# Substitutions in a minibinder against Thraustochytriaceae profilin

The target is profilin from Thraustochytriaceae: MGTTATWQQYLETQLTDTGNVNEALMIGKQDAAVWAGTPEFLPRQYEGVVTQDDGTEAKQTINEAVILVTIAQTLRKPAEGLRCNGVKYMPVRTYPNGSADDGLATMYFKKPKGGGCLVVTNQSLILGTFDEAKGQTGAACNYAVEALGRYLYQAGY

The starting binder: NKPDTPEDKKMKKRIRRLMKRFAKKYPDADAKELIKALMKLSEKYNKKERKVILDAQLEILAKNSQ

Backbone model:
Amino acid sequence: MGTTATWQQYLETQLTDTGNVNEALMIGKQDAAVWAGTPEFLPRQYEGVVTQDDGTEAKQTINEAVILVTIAQTLRKPAEGLRCNGVKYMPVRTYPNGSADDGLATMYFKKPKGGGCLVVTNQSLILGTFDEAKGQTGAACNYAVEALGRYLYQAGY
Amino acid sequence: NKPDTPEDKKMKKRIRRLMKRFAKKYPDADAKELIKALMKLSEKYNKKERKVILDAQLEILAKNSQ
């Protein structure tokens, strides 16, 4: 198992250094432990308001890491939305067997003027975002995230 | 964890030898260049071999970060 410092090097070289990924995160699928992440894209815990299925609003504790791990396990749209660093995203596409039918479960998500990609490896999940204001695209971001995820997945990570 | 078969031990020795030769080609490489080169190298190998290669990569990076 790598250290945070070593996983951070993978995250930087394969995601953020490409220029195609704005923010990124790697967390352990079993324990939600942060393997690596950019400073402004780490999961937080806070009190927030969530709109229920019946249209009513309810205050609840939002634990972003738990939400992310639950997404990795179920591949379903969470009632709380996909959230990281206090930013809410809408899941828009889910590929339980990967966008390339390779077993690398993948979810694309969006927000105004941006979005990102979540992939589920054997031991982790990897997220990367793109920011349209910086000229980044979903296609280039998703490709980078899926490539790193595939590398780990094919090596049993 | 299963114990290594004779075939597994032979494969791990071969990969260790490969990683040693690879490191000689990049004696001054920073972590970025090493990661890129090793990821490309692993494309030629199967799942068991890729795990051994990735474990070795993580070990190399940990040493370089000390």

All structures and binding effects described here were computed, not measured.

## Trial 1: L54A+L61I

L54A+L61I came out behind the starting design in the prediction. Both leucines sat on binder helix 3, L54 against target Y10, Y151, A155 and Y157, and L61 against T6 and Y10. The variant could not be placed reliably, perhaps because alanine left a gap among the tyrosines.

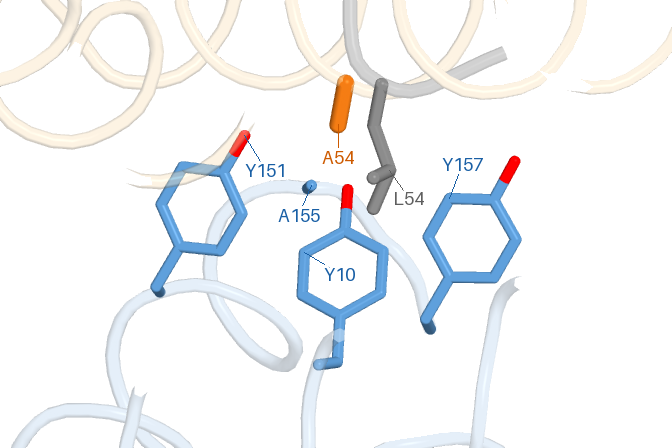
L54A beside target Y10, Y151, A155 and Y157, with the old side chain gray, the new one orange and target residues blue. Each close-up shows one of several predicted models, with close polar atoms joined by dashes; the text goes by what most predictions agree on, which may be fewer bonds.

## Trial 2: R50H+L61T

R50H+L61T was inferior by the score. R50, on helix 3, had hydrogen-bonded to target Q154 and rested against A155. Histidine has less reach, and threonine offers target Y10 less nonpolar surface than leucine. Either could have mattered, but the binding mode was uncertain.

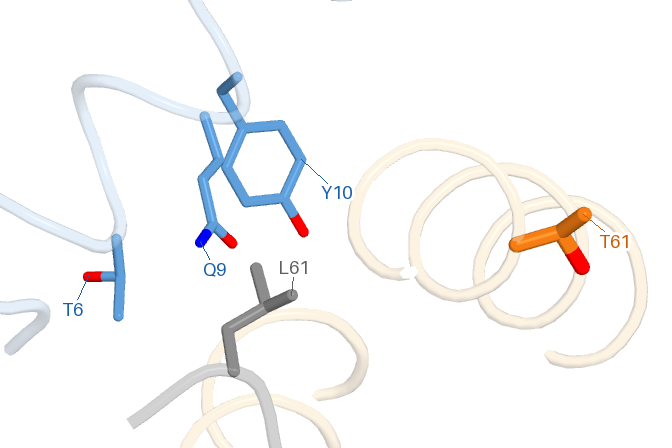
L61T overlaid on the earlier pose, near target T6, Q9 and Y10.

## Trial 3: A31Y+L54A

The predicted effect of A31Y+L54A was negative, and no dependable complex emerged. A31, on helix 2, lay against target Q9, where a tyrosine might not fit. L54A had now appeared in two losing pairs, which suggested, without proving, that position 54 needed bulk.

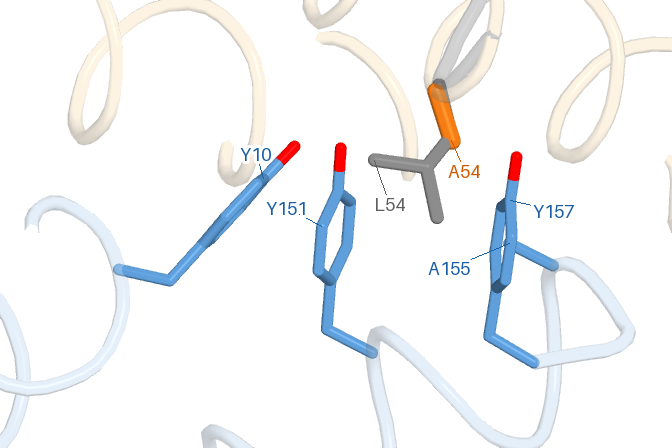
L54A among target Y10, Y151, A155 and Y157.

## Trial 4: K36F+S42D

K36F+S42D fell far behind in the prediction, with its placement unresolved. On helix 2, K36 had made no lasting target contact and S42 only grazed target Y151. Such marginal contacts did not explain the loss, though aspartate can destabilize a helix.

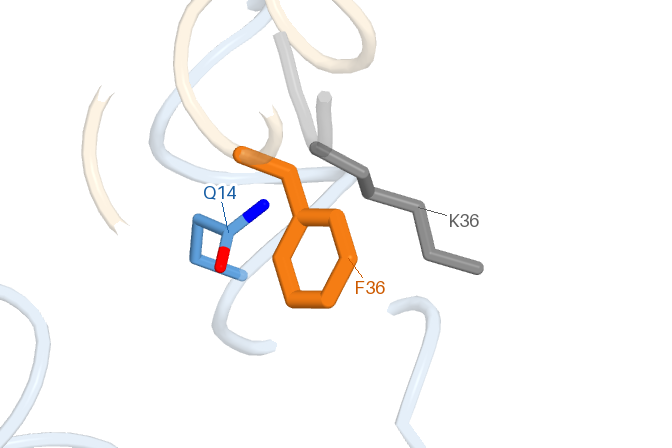
K36F overlaid on the earlier pose, near target Q14.

## Trial 5: A56L+N64R

A56L+N64R was far superior by the score and became the current lead. Neither helix 3 position touched the target consistently, before or after, so contacts did not account for the gain. Arginine favors helices more than asparagine does, and a steadier helix is one possible reason.

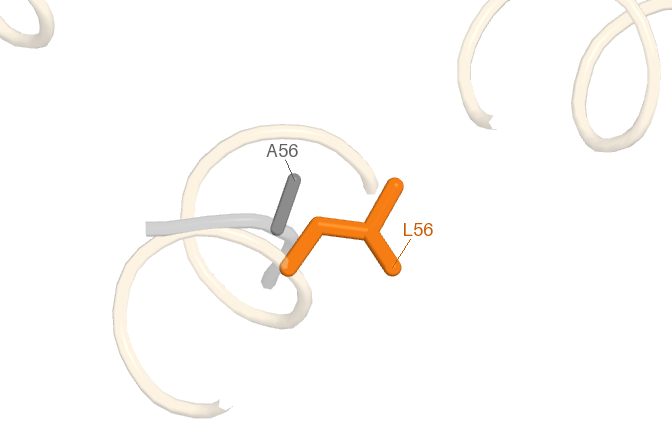
A56L, with no target residue close enough to draw.

## Trial 6: R50A+L58Y

Against the current lead, R50A+L58Y had a strongly negative predicted effect and gave no trustworthy pose. Alanine could not keep the hydrogen bond from R50 to target Q154. L58, on helix 3, had nestled against target G2, W7, Y10 and Y157, a site that tyrosine may have overfilled.

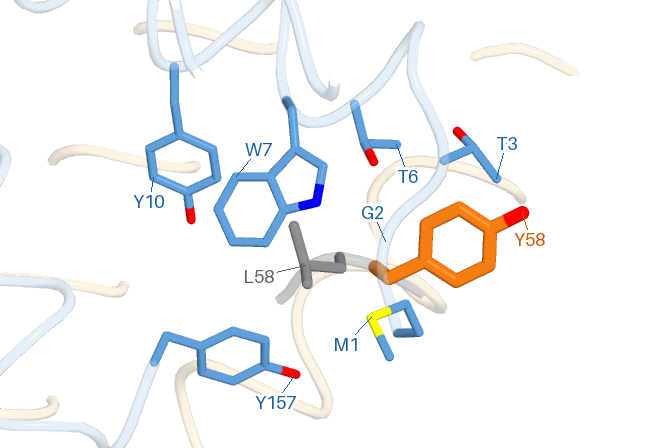
L58Y overlaid on the earlier pose, near target G2, W7, Y10 and Y157.

## Trial 7: K47L+A62L

By the score, K47L+A62L was much inferior. K47 had skimmed target Y153 through G156, and A62, at the other end of the helix 3 contact surface, had brushed T6. The variant had no convincing placement, and those light contacts offered little explanation.

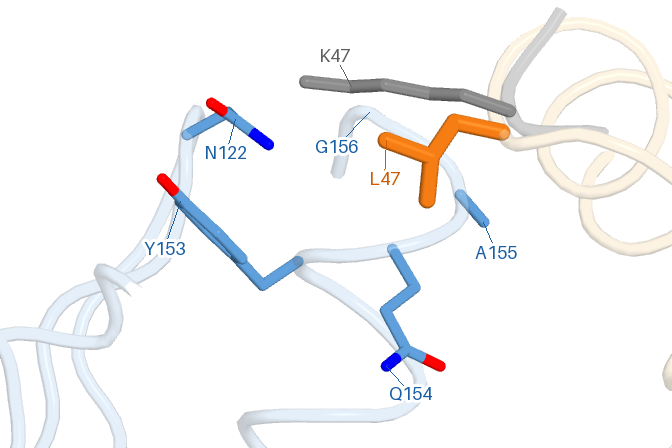
K47L overlaid on the earlier pose, near target N122 and Y153 through G156.

## Trial 8: Q57N+L61M

Q57N+L61M came out far behind in the prediction. Q57, on helix 3, had hydrogen-bonded to target Y10 and Y151. Asparagine's shorter amide arm may not have reached them, while methionine put a more flexible chain beside target T6 and Y10. The uncertain pose left both ideas unconfirmed.

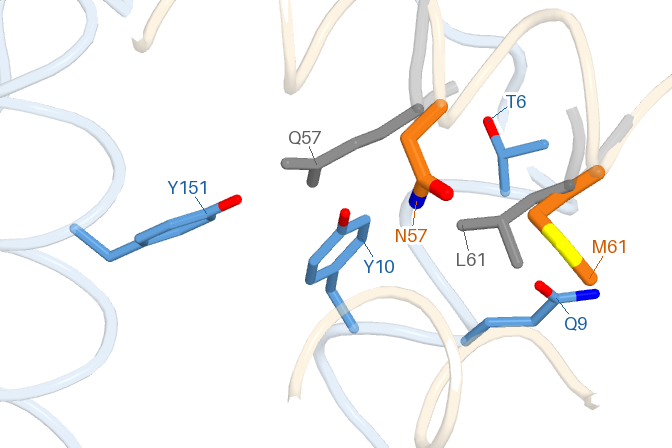
Q57N+L61M overlaid on the earlier pose, near target T6, Q9, Y10 and Y151.

## Trial 9: K51I+L61Y

The predicted effect of K51I+L61Y was sharply negative, with no reliable binding mode. K51, on helix 3, had leaned on target A155. Isoleucine is shorter and branches close to the backbone, and tyrosine may have been too large for the space L61 occupied beside target T6 and Y10.

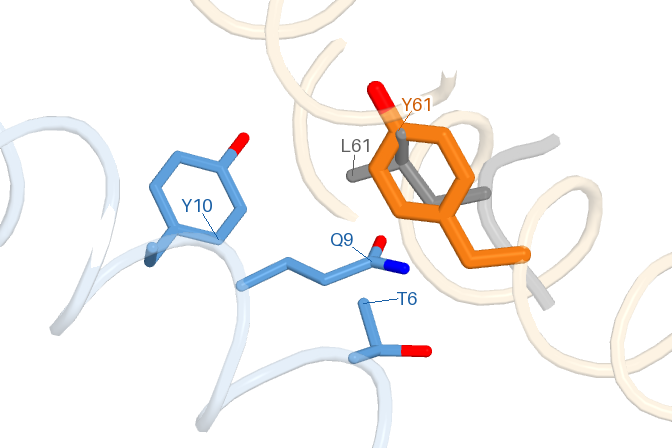
L61Y beside target T6, Q9 and Y10.

## Trial 10: L38Q+L54I

L38Q+L54I came out far ahead in the prediction and became the current lead, retaining A56L+N64R. L38, on helix 2, had only grazed target Y151. Q38 hydrogen-bonded to both Y10 and Y151, while binder Q57 lost its bonds to them. I54 stayed against target Y151 and Y157 but gave up Y10 and A155.

Nearby, binder I35 gained contact with target Q14, K47 with A155 and K51 with Y157, while L58 lost Y157. The tyrosine hydroxyls may have been better served by an amide from helix 2, but neither substitution was tested alone.

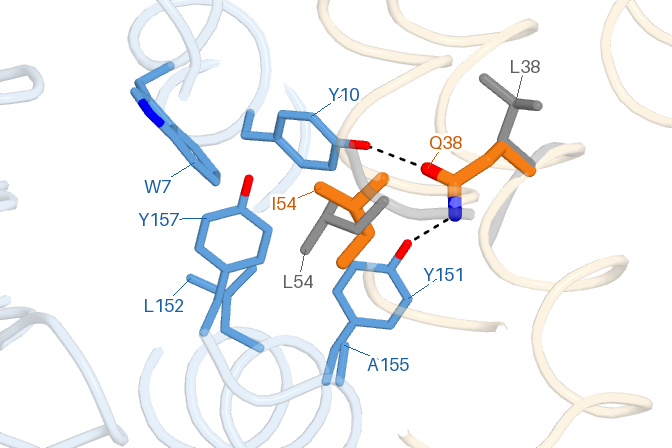
L38Q+L54I among target W7, Y10, Y151, L152, A155 and Y157.

## Trial 11: K47H+A62P

K47H+A62P was far inferior to the new lead by the score. K47 had rested on target A155, whereas H47 merely brushed Q154 and A155. P62 met target G2, but proline may have distorted helix 3. Binder I35 lost target Q14, L58 lost Y10 and L61 lost Q9. New salt bridges from binder K32 to target E12 and D17 evidently did not compensate.

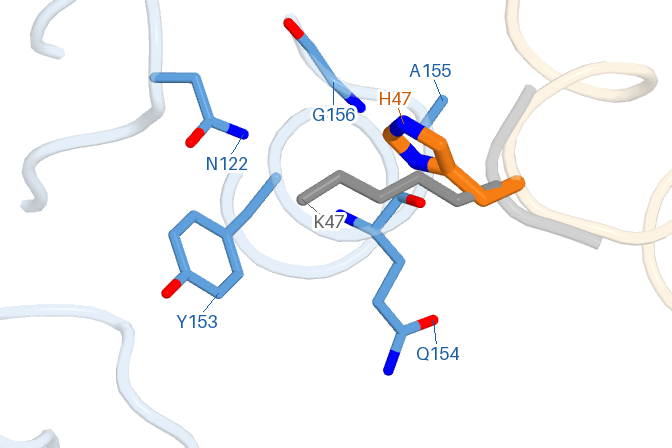
K47H near target N122 and Y153 through G156.

## Trial 12: K32D+R50Y

K32D+R50Y had a large negative predicted effect and could not be positioned with confidence. K32, on helix 2, had lain against target T13, and aspartate brought negative charge near the acidic E12 and D17. Tyrosine replaced the flexible arginine that bonded to target Q154 with a stiff ring.

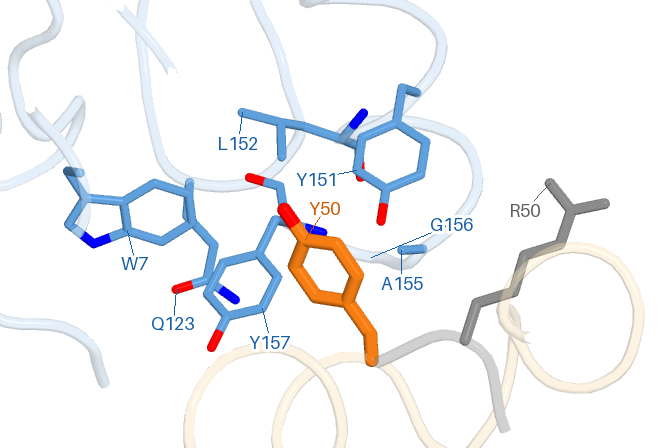
R50Y overlaid on the earlier pose, near target Q123, Y151, A155 and Y157.

## Trial 13: A31Q+D55Y

In the prediction, A31Q+D55Y finished far behind, without a settled pose. D55, on helix 3, had hydrogen-bonded to target Y157, and a bulky ring was unlikely to reproduce that carboxylate's geometry. Glutamine, like tyrosine earlier, may have crowded target Q9 from position 31.

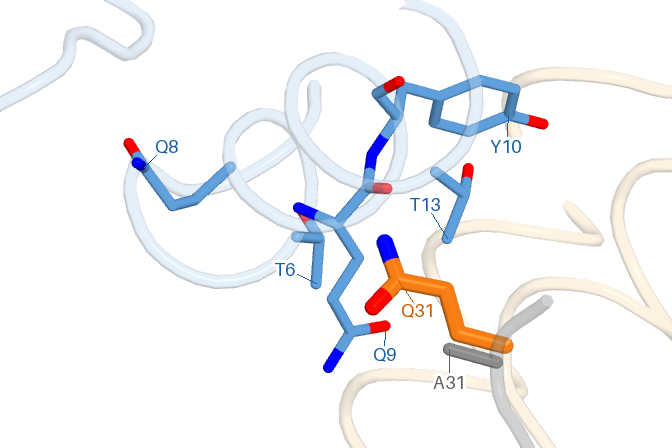
A31Q overlaid on the earlier pose, near target T6, Q9, Y10 and T13.

## Trial 14: L61F+A62G

L61F+A62G proved much inferior by the score. L61 had fitted against target T6, Q9 and Y10, but F61 only skimmed T6 and Q9. G62 grazed T6 as alanine had. Binder Q38 also lost its bonds to target Y10 and Y151, suggesting that a poorly fitting ring or a glycine-loosened helix disturbed the wider interface.

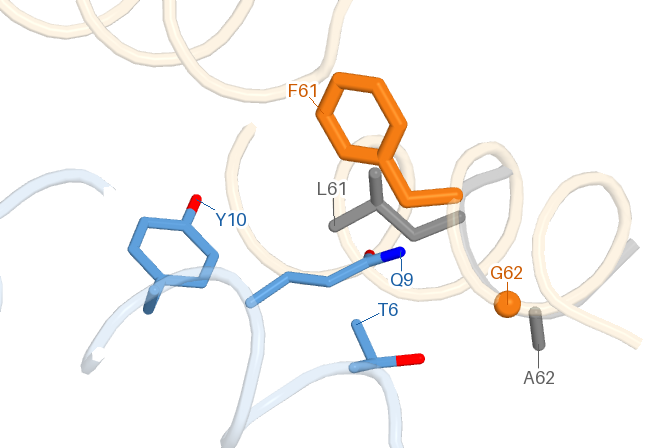
L61F+A62G beside target T6, Q9 and Y10.

## Trial 15: R50L+L58K

The predicted effect of R50L+L58K was strongly negative, and the binder adopted a different pose. Position 50 moved from target Q154 and A155 to Q9 and Y10. Position 58 left T6, W7 and Y10, with lysine bonding to Q14 and lying against Y151. The original site probably tolerated a charge at 58 poorly.

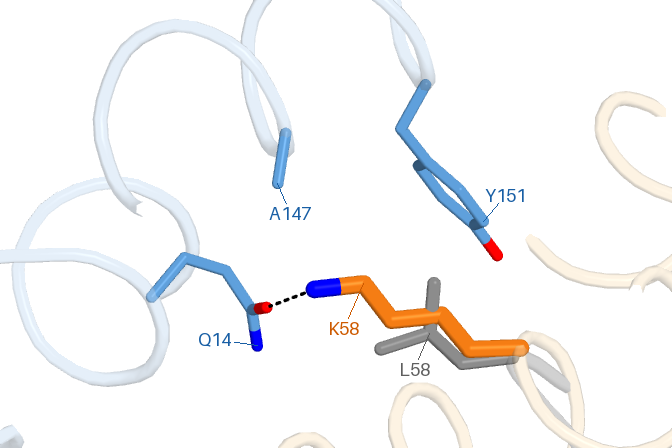
L58K near target Q14, A147 and Y151, with the old binder overlaid on the new pose.

## Trial 16: S42A+L58D

S42A+L58D trailed far behind in the prediction and lacked a credible placement. S42 had made only glancing contact with target Y151. L58D was the likelier cause, since it replaced the leucine covering target W7 and Y10 with a short, charged side chain that is costly to bury.

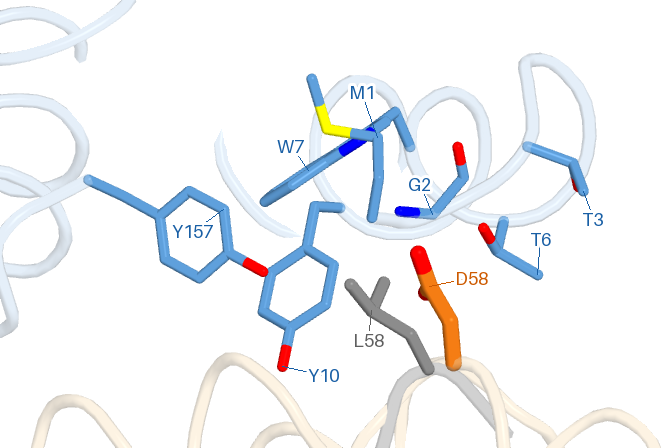
L58D overlaid on the earlier pose, near target T6, W7, Y10 and Y157.

## Trial 17: L58I+L61M

Though chemically conservative, L58I+L61M was far inferior by the score. I58 kept target T6 and W7 and gained T3, but lost Y10. M61 kept T6 while losing Q9 and Y10. With both positions off the Y10 ring, shape appeared to matter as well as hydrophobicity.

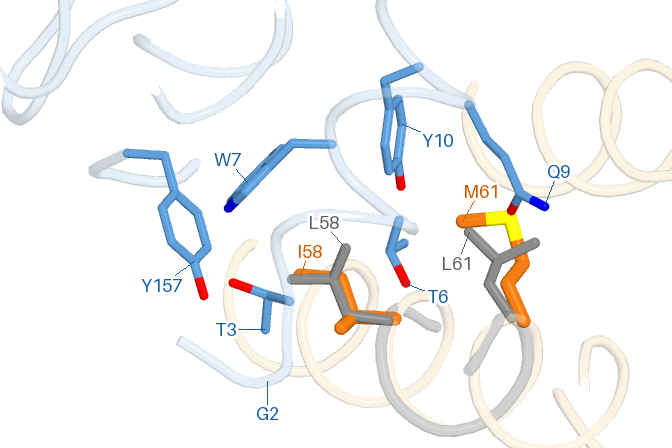
L58I+L61M near target T3, T6, W7, Q9 and Y10.

## Trial 18: I35L+Q38R

For I35L+Q38R the predicted effect was heavily negative, and the pose was in doubt. I35, on helix 2, had contacted target Q9, Y10 and Q14, and leucine branches differently. Arginine is longer than glutamine, charged, and unable to accept hydrogen bonds through its side chain, so it may not have bridged target Y10 and Y151.

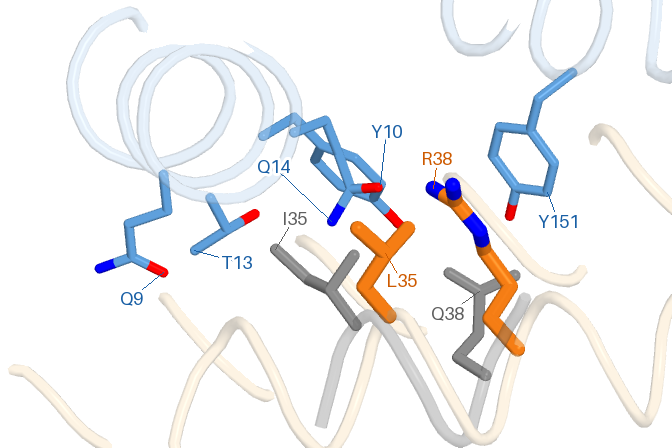
I35L+Q38R overlaid on the earlier pose, near target Q9, Y10, Q14 and Y151.

## The final design and what the predictions favor

The best design, from trial 10, carried L38Q+L54I+A56L+N64R. It was far superior to the start by the score, and its interface was predicted with confidence.

Its sequence: NKPDTPEDKKMKKRIRRLMKRFAKKYPDADAKELIKAQMKLSEKYNKKERKVIIDLQLEILAKRSQ

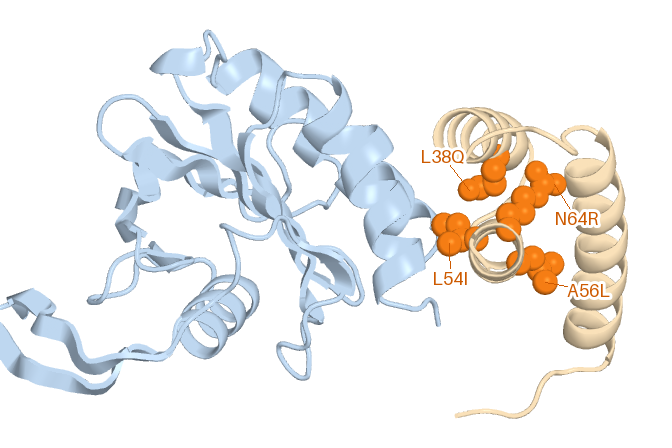
The final complex, with the target pale blue, the binder pale orange and the side chains changed from the start as orange spheres.

The predictions favored covering the target's aromatic patch of W7, Y10, Y151 and Y157 with medium-sized aliphatic side chains: binder I35, I54, L58 and L61, with M39 against target Q14 and Y151. They also favored polar partners for the tyrosine hydroxyls, with binder Q38 bridging target Y10 and Y151 and D55 bonding to Y157. At the rim, long basic side chains were preferred, with binder R50 bonding to target Q154, K47 against A155, K51 against Y157 and K32 against T13. Binder L56 and R64 accompanied a large predicted gain without steady target contact.

Every substitution came in a pair, so individual preferences remain inferences. On that evidence, the predictions favored keeping both leucines at binder 58 and 61, and avoiding charge at 58, rings at either position, alanine at 54, larger residues at 31, replacement of R50, and proline or glycine at 62.